The target was methylated-DNA--protein-cysteine methyltransferase from Filifactor alocis.

Target sequence: MKYYQIYTFDIIGTITAIATEDYITHLSFADRSSFFHPSSEKLEQRETALLKQLNRQLWEYVRKERTVFTVPFSAKGTPFQEKVWHQLCQIPYGCTETYKEIAVAIGNQQASRAVGMANNKNPISILIPCHRVIGSNGSPVGYAGGLDKKIQLLYLEGNNYVYR

Starting binder sequence: MKELMEVVTEEERKALYKTKRKLFKLYKQYVEAEDEGKSEKYIQSLLIQIDEVWDYLEDLFGKLQKKHFGEPRFSIYEFLGFKDE

Structure prediction before any mutation:
């Protein structure tokens, strides 16, 4: 059984969150809400204790009061995707890494584009910080939530990234 | 993205989506090969094919944006993540 709730925050806008009783499974911006599938799984709109905790932490994050999330989450994907997403979680708040650096870290420096495709499939935005991955030239490319969202998240975290 | 998809011709749209499907099929094969521990040579051949299709898609996508907008507006990643209605 999965539950969902929709929250609206200053700066980053409207977010849909989906969770089981035990962990967050999806977190996406409204303009990229393609993961909202009530017909594929039993899904009920209900603010559980976990979703309430997530909401509090997201407000703290938006207000620059939180740099690390402690809500439990689980992203399901292929083993390759999960390896990439795990590596994304190692990028500290306020830091960035390139797609190539992630590819090297997972053991295949030739797989930068496959890493980019896995990064683009991240089901749990913000908690799995795919916005912290940038191109080799330092450009904030390749974000499923849209380029403006990526820039907003990087700016919130203290990266004065203004390049297009 | 929707703005670009609204102005491309039917032929241009078909070319974009045909190439995107080919790229995702290769990506899926690569992921399966990694997970199954296939030979290094086979895995590398898939990465080379992904690079070739990616370069083609990036060139096609860039040319279409120049044709219809006069300038690049979206990254290839925005197209790869775009869901058509």
């Amino acid at each position: 059984m999965k539950y969902y709730q929709i929250y609206t925050f200053d700066i980053i806008g409207t977010i849909t969150a989906i969770a089981t009783e035990d962990y967050i499974t999806h977190l996406s911006f409204a303009d990229r809400s393609s993961f909202f599938h009530p017909s594929s799984e039993k899904l009920e709109q209900r603010e559980t204790a976990l979703l309430k905790q997530l909401n509090r932490q997201l407000w703290e994050y938006v207000r620059k009061e939180r740099t690390v999330f402690t809500v439990p989450f689980s992203a399901k994907g292929t083993p390759f995707q999960e390896k990439v997403w795990h590596q994304l979680c190692q990028i500290p708040y306020g830091c960035t890494e390139t797609y190539k650096e992630i590819a090297v870290a997972i053991g295949n420096q030739q797989a930068s584009r496959a890493v980019g495709m896995a990064n683009n499939k991240n089901p749990i935005s913000i908690l799995i910080p795919c916005h912290r991955v940038i191109g080799s030239n330092g450009s904030p490319v390749g974000y499923a939530g849209g380029l403006d969202k990526k820039i907003q998240l990087l700016y919130l975290e203290g990266n004065n990234y203004v390049y297009r | 993205m929707k703005e670009l998809m609204e102005v491309v011709t039917e032929e241009e749209r078909k070319a974009l989506y045909k190439t995107k499907r080919k790229l995702f099929k290769l990506y899926k094969q690569y992921v399966e090969a990694e997970d199954e521990g296939k030979s290094e040579k086979y895995i590398q051949s898939l990465l080379i094919q992904i690079d070739e299709v990616w370069d083609y898609l990036e060139d096609l996508f860039g040319k279409l944006q120049k044709k219809h907008f006069g300038e690049p507006r979206f990254s290839i990643y925005e197209f790869l993540g775009f869901k058509d209605e």

All structures and effects described here were predicted by a structural model, and none was verified by measurement.

## Variant 1

The swap of Y to F at position 27 gave a binder predicted to be impaired. In the binder's second helix, Y27 had rested against target F80, A114 and M117. F27 kept the last two but exchanged F80 for R113, and the pose shifted. Binder D35 gained a hydrogen bond to the target's F80 backbone, while binder L23 and W54 lost target M117 and binder Q44 lost target Q110. The cost may have come from this rearrangement more than from the missing hydroxyl itself. The starting design remained the template.

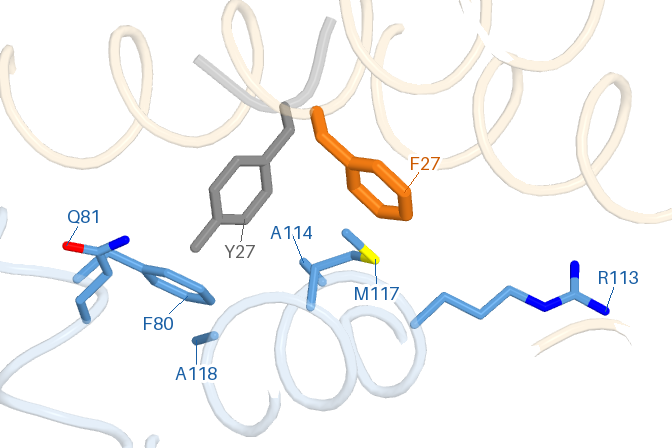
Y to F at position 27 near target F80, R113, A114 and M117, with the old side chain gray, the new one orange and target residues blue. Only one of the repeated predictions is pictured each time, with dashes for its possible hydrogen bonds; the text follows the consensus of the predictions, so the two can differ.

## Variant 2

L to K at position 47 was predicted to be strongly unfavorable for binding. L47, in the binder's third helix, had lain against target Q110 and A111, and the variant could not be placed reliably. Lysine probably brought a poorly accommodated charge to a nonpolar contact near the target's positive R113. The template kept L47.

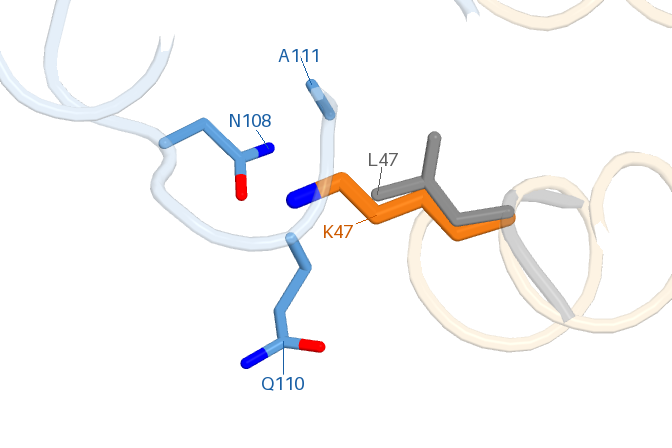
L to K at position 47, overlaid on the template's pose beside target N108, Q110 and A111.

## Variant 3

The predicted outcome of Y to F at position 30 was a gain in binding. Both rings sat against target F80 and A114 from the second helix. Nearby, binder E34 traded its hydrogen bond with target N108 for a salt bridge with target K83. The gain may have reflected this new pairing, or a better match between a hydroxyl-free ring and a hydrophobic surface. This variant became the template.

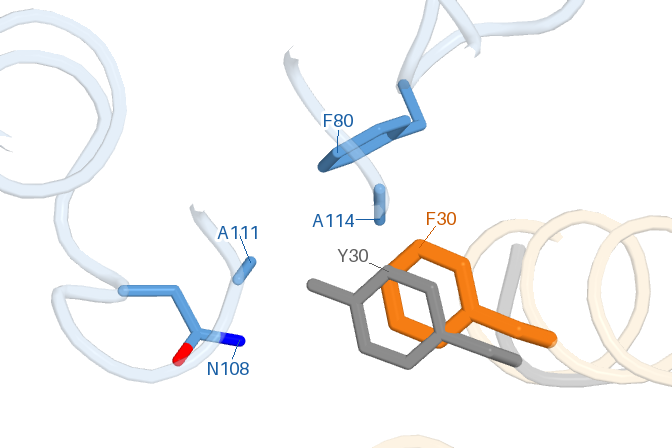
Y to F at position 30, with target F80, N108, A111 and A114.

## Variant 4

Introducing W to D at position 54 together with E to I at position 78 sharply lowered the predicted affinity. Binder W54, in the third helix, had covered target R113 and M117, whereas E78, in the fourth, had only grazed target Y143. No dependable pose emerged. Replacing a large ring with a small, charged group beside methionine was the likelier cause, although the swaps were not separated. Neither was retained.

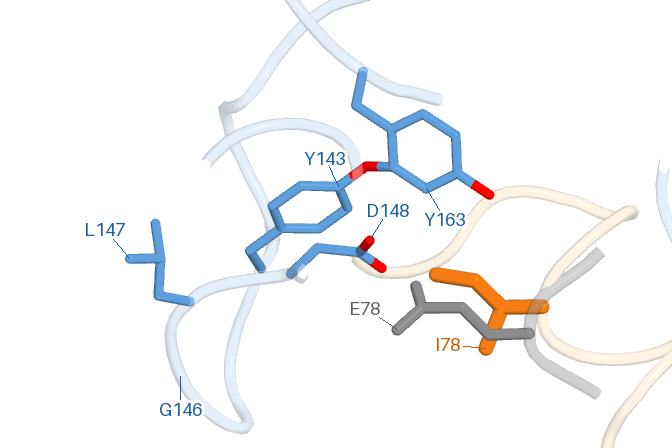
E to I at position 78, with target Y143, G146, L147 and D148.

## Variant 5

Against the target, the variant with V to M at position 31 was predicted to perform better than the template. From the second helix, V31 had contacted target T78 and F80, and M31 extended this to Q81. Binder Y27 and Y77 also picked up contacts with target F80 and N120, respectively. The longer, flexible methionine apparently filled the space around F80 more completely. M31 was carried forward.

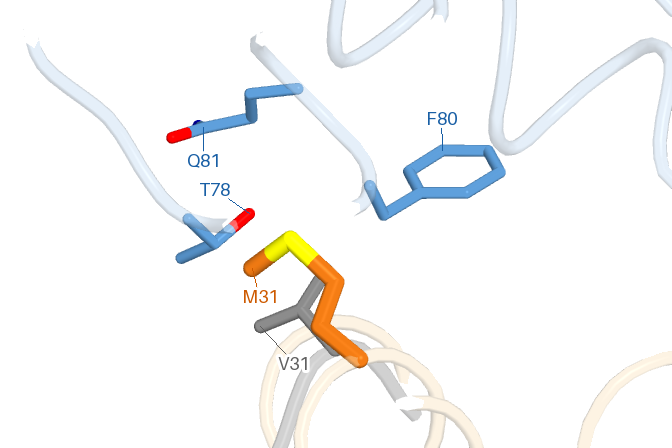
V to M at position 31, with target T78, F80 and Q81.

## Variant 6

With D to N at position 51, the template became a weaker binder in the model. D51, in the third helix, had held target R113 through a salt bridge and a hydrogen bond involving backbone. The neutral N51 merely leaned against R113. Losing these polar interactions with nothing to replace them plausibly explained the decline, and the swap was set aside.

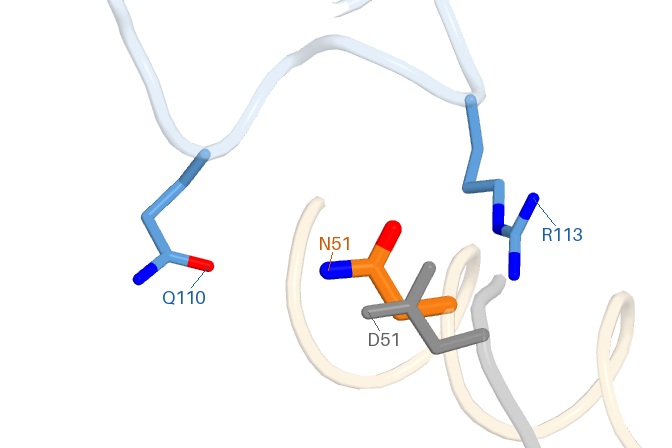
D to N at position 51, with target Q110 and R113.

## Variant 7

Combining D to N at position 51 with W to F at position 54 gave a binder predicted to be improved. N51 again gave up the aspartate's bonds to target R113, but this time it hydrogen-bonded to both the backbone and the side chain of target Q110. F54 preserved the tryptophan's contacts with R113 and M117, and binder E58 formed a new salt bridge to R113.

Since N51 alone had been unfavorable, the smaller ring seemed to tip the balance, perhaps by letting the third helix settle where these polar partners could meet. F54 was not tested alone. Both swaps entered the template.

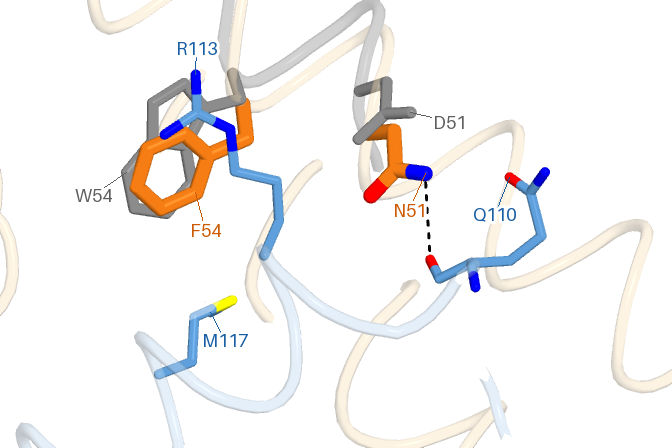
D to N at position 51 and W to F at position 54, with target Q110, R113 and M117.

## Variant 8

Y to F at position 27, E to V at position 34 and Q to N at position 44 were together predicted to be favorable for binding. In this template, binder Y27 had touched target A114 and M117 and hydrogen-bonded to the A118 backbone. F27 lost that bond but nestled against F80, A114, M117 and A118. V34, also in the second helix, gave up the salt bridge to target K83 and found no lasting partner. In the third helix, N44 kept the hydrogen bond to target N108 but no longer touched Q110.

Elsewhere, binder N51 lost its bond to the Q110 side chain, Y77 lost a backbone hydrogen bond with target N120, and E78 lost contact with target G146. Fuller hydrophobic packing may have outweighed these losses, but no single swap could be credited. The contrast with variant 1 suggested that the value of F27 depended on its neighbors. All three swaps were carried forward.

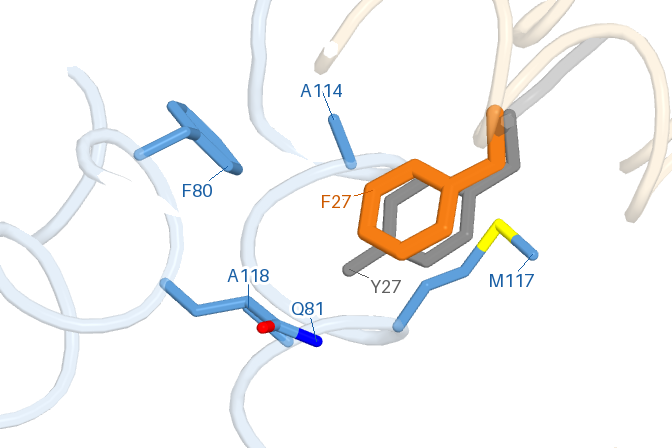
Y to F at position 27, with target F80, Q81, A114, M117 and A118.

## Variant 9

The predicted outcome of I to Q at position 50 was a large loss of binding. I50, in the third helix, had only brushed target R113, A114 and M117, yet the variant had no credible placement. Such light contacts did not explain the size of the loss. Isoleucine may have supported the binder's core or the neighboring interface side chains in a way that polar glutamine could not. The template kept I50.

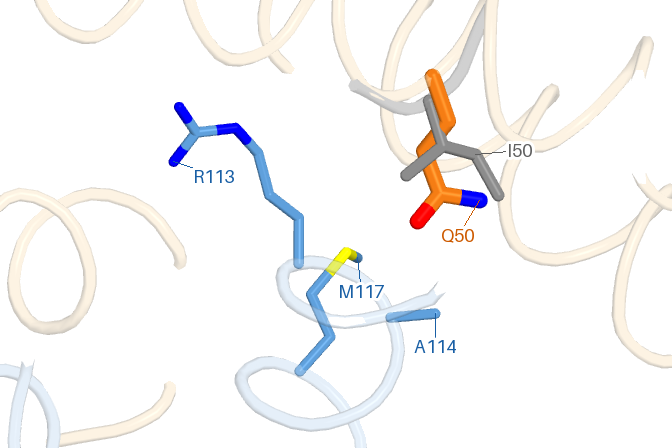
I to Q at position 50, with target R113, A114 and M117.

## Variant 10

Introducing E to S at position 78 left the predicted affinity about the same. Binder E78 had skimmed the target loop at Y143, A144 and G145, along with L147, while the shorter serine made no persistent contact. The glutamate therefore appeared to contribute little. The template was unchanged.

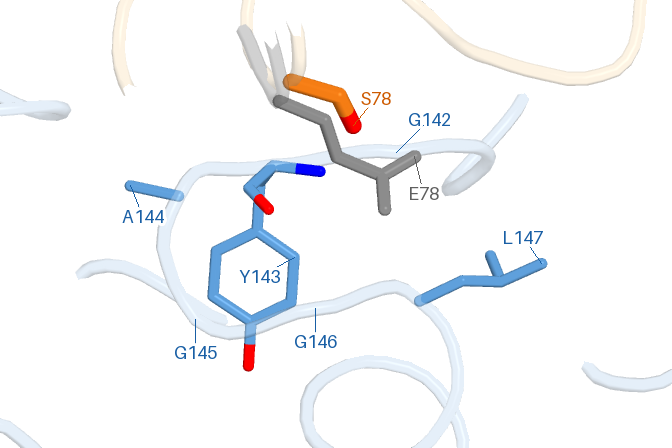
E to S at position 78, with target Y143, A144, G145 and L147.

## Variant 11

The variant with F to H at position 27, E to R at position 58 and E to A at position 78 was predicted to perform far worse than the template. Its position on the target was uncertain. Histidine brought a polar ring to the site where F27 had met target F80, A114, M117 and A118, and arginine reversed the charge that had paired with target R113. Either could have been damaging, while A78 seemed less suspect given the tolerance for serine. None was kept.

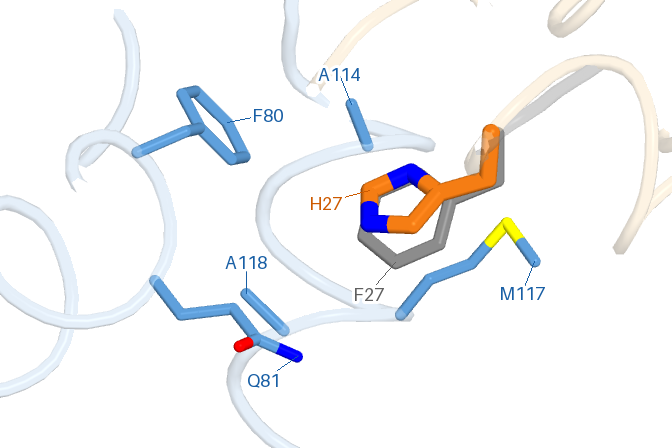
F to H at position 27, overlaid on the template's pose beside target F80, A114, M117 and A118.

## Variant 12

With E to K at position 58 and E to R at position 78, the template became a much weaker binder in the model, with no well-defined pose. Binder K58 replaced the salt bridge to target R113 with a likely repulsion. An added penalty from the bulky, positive R78 near the target's Y143 loop could not be excluded. Both swaps were discarded.

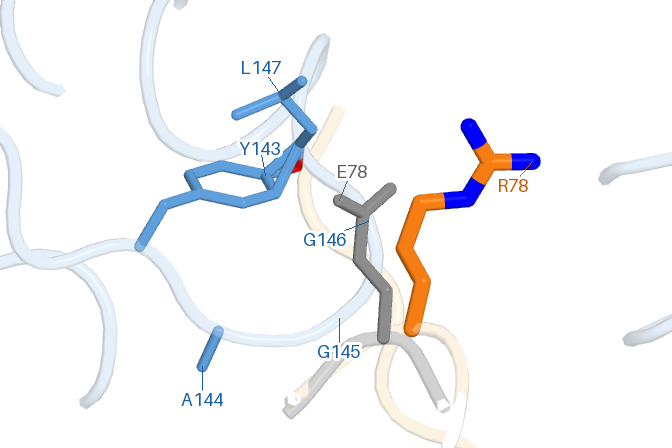
E to R at position 78, overlaid on the template's pose beside target Y143, A144, G145 and L147.

## Variant 13

L to F at position 4 with G to E at position 81 gave a binder predicted to be equivalent to the template. Position 4, in the first helix, had no sustained target contact with either side chain. In the fourth helix, G81 had lightly touched target N120, and E81 formed a salt bridge with target R32. A charge pair at the rim may have earned little because water competes for both partners. Neither swap was adopted.

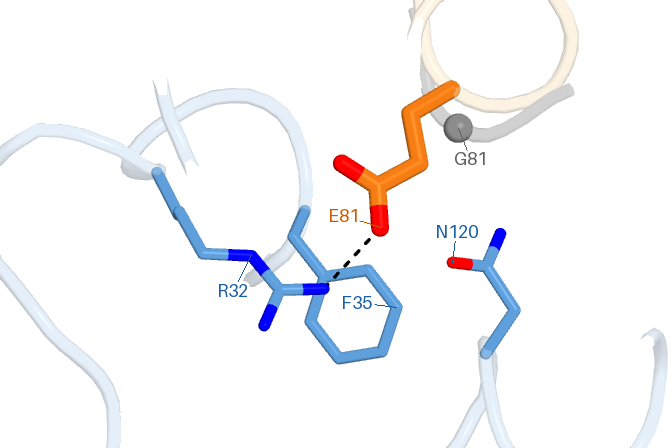
G to E at position 81, with target R32, F35 and N120.

## Variant 14

G to T at position 81 was predicted to be neutral for binding. Threonine made only glancing contact with target R32 and N120, consistent with a peripheral site that had room for a side chain but did not need one. The template kept G81.

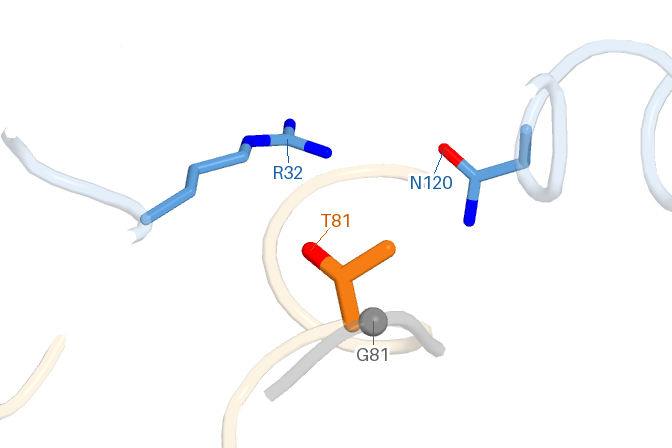
G to T at position 81, with target R32 and N120.

## Variant 15

The predicted outcome of F to I at position 27, D to W at position 55 and E to R at position 78 was a large loss of binding. The variant found no trustworthy pose. Isoleucine removed the flat ring that had spanned target F80, A114, M117 and A118. Tryptophan put bulk into the third helix where D55 had formed a salt bridge with target R113, and R78 again replaced a marginal contact. The individual costs were unresolved, and all three swaps were dropped.

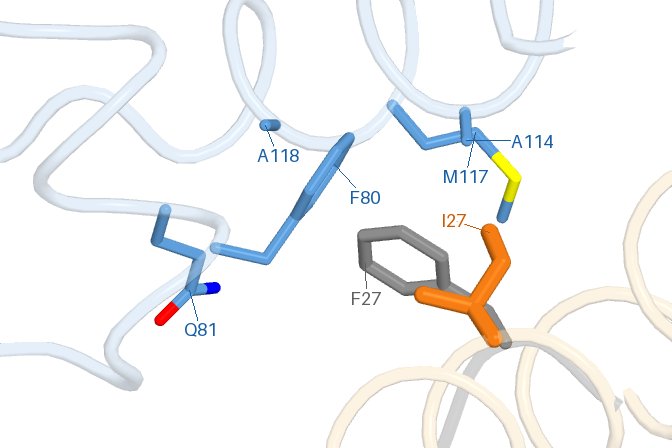
F to I at position 27, overlaid on the template's pose beside target F80, A114, M117 and A118.

## Variant 16

Introducing M to R at position 31 greatly lowered the predicted affinity. Binder M31 had fitted against target T78, F80 and Q81, and the arginine variant could not be positioned with any certainty. Since methionine had improved on valine, the site appeared to welcome length but not a positive charge beside F80. The template kept M31.

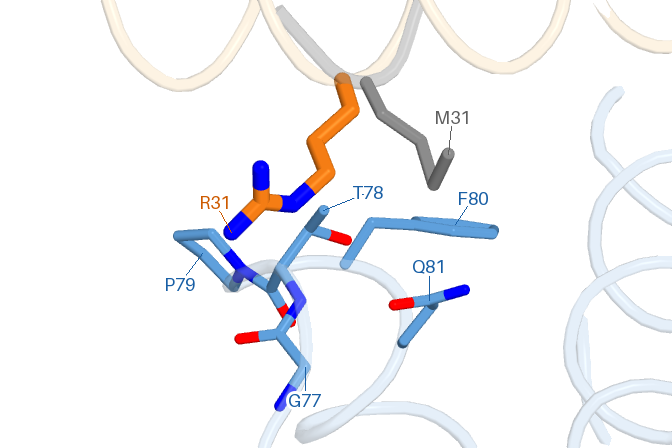
M to R at position 31, overlaid on the template's pose beside target T78, P79, F80 and Q81.

## The final design

The best design was variant 8, which carried F27, F30, M31, V34, N44, N51 and F54. Its interface was modelled with confidence, and it was predicted to bind far better than the starting design.

Final binder sequence: MKELMEVVTEEERKALYKTKRKLFKLFKQFMEAVDEGKSEKYINSLLIQINEVFDYLEDLFGKLQKKHFGEPRFSIYEFLGFKDE

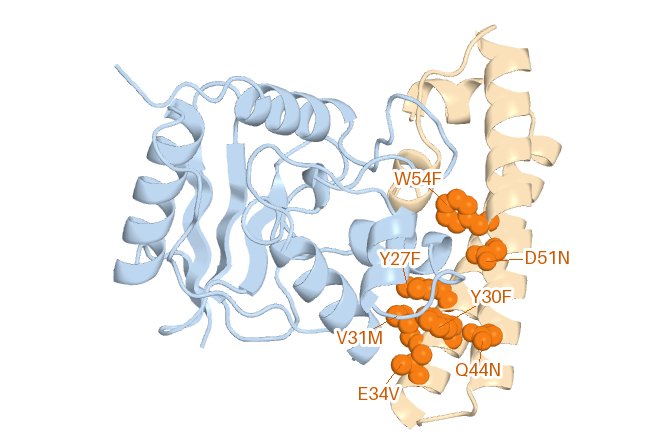
The final complex, with the target pale blue, the binder pale orange and side chains that differ from the start shown as orange spheres.

## What the target wants from a binder

The predictions favored a hydrophobic face over target F80, A114, M117 and A118. Binder F27, F30 and F54 supplied aromatic rings, M31 supplied a long nonpolar side chain, and L23 and F24 also covered M117. F27 was beneficial only as part of a combination, and nonpolar L47 and I50 were worth preserving.

Around this face, the model favored acidic side chains at binder positions 55 and 58 to pair with target R113. Amides at 44 and 51 hydrogen-bonded to target N108 and the Q110 backbone, with N51 favored only alongside F54. Binder S75 and Y77 engaged the target's Y143 loop but were never varied. Positions 4, 78 and 81 accepted some swaps without predicted benefit.

The predictions argued most clearly against positive charge at binder positions 31 and 47 and a polar side chain at 50. On the less direct evidence of combined swaps, they also disfavored losing the ring at 54, putting histidine or isoleucine at 27, and replacing the acids that faced target R113.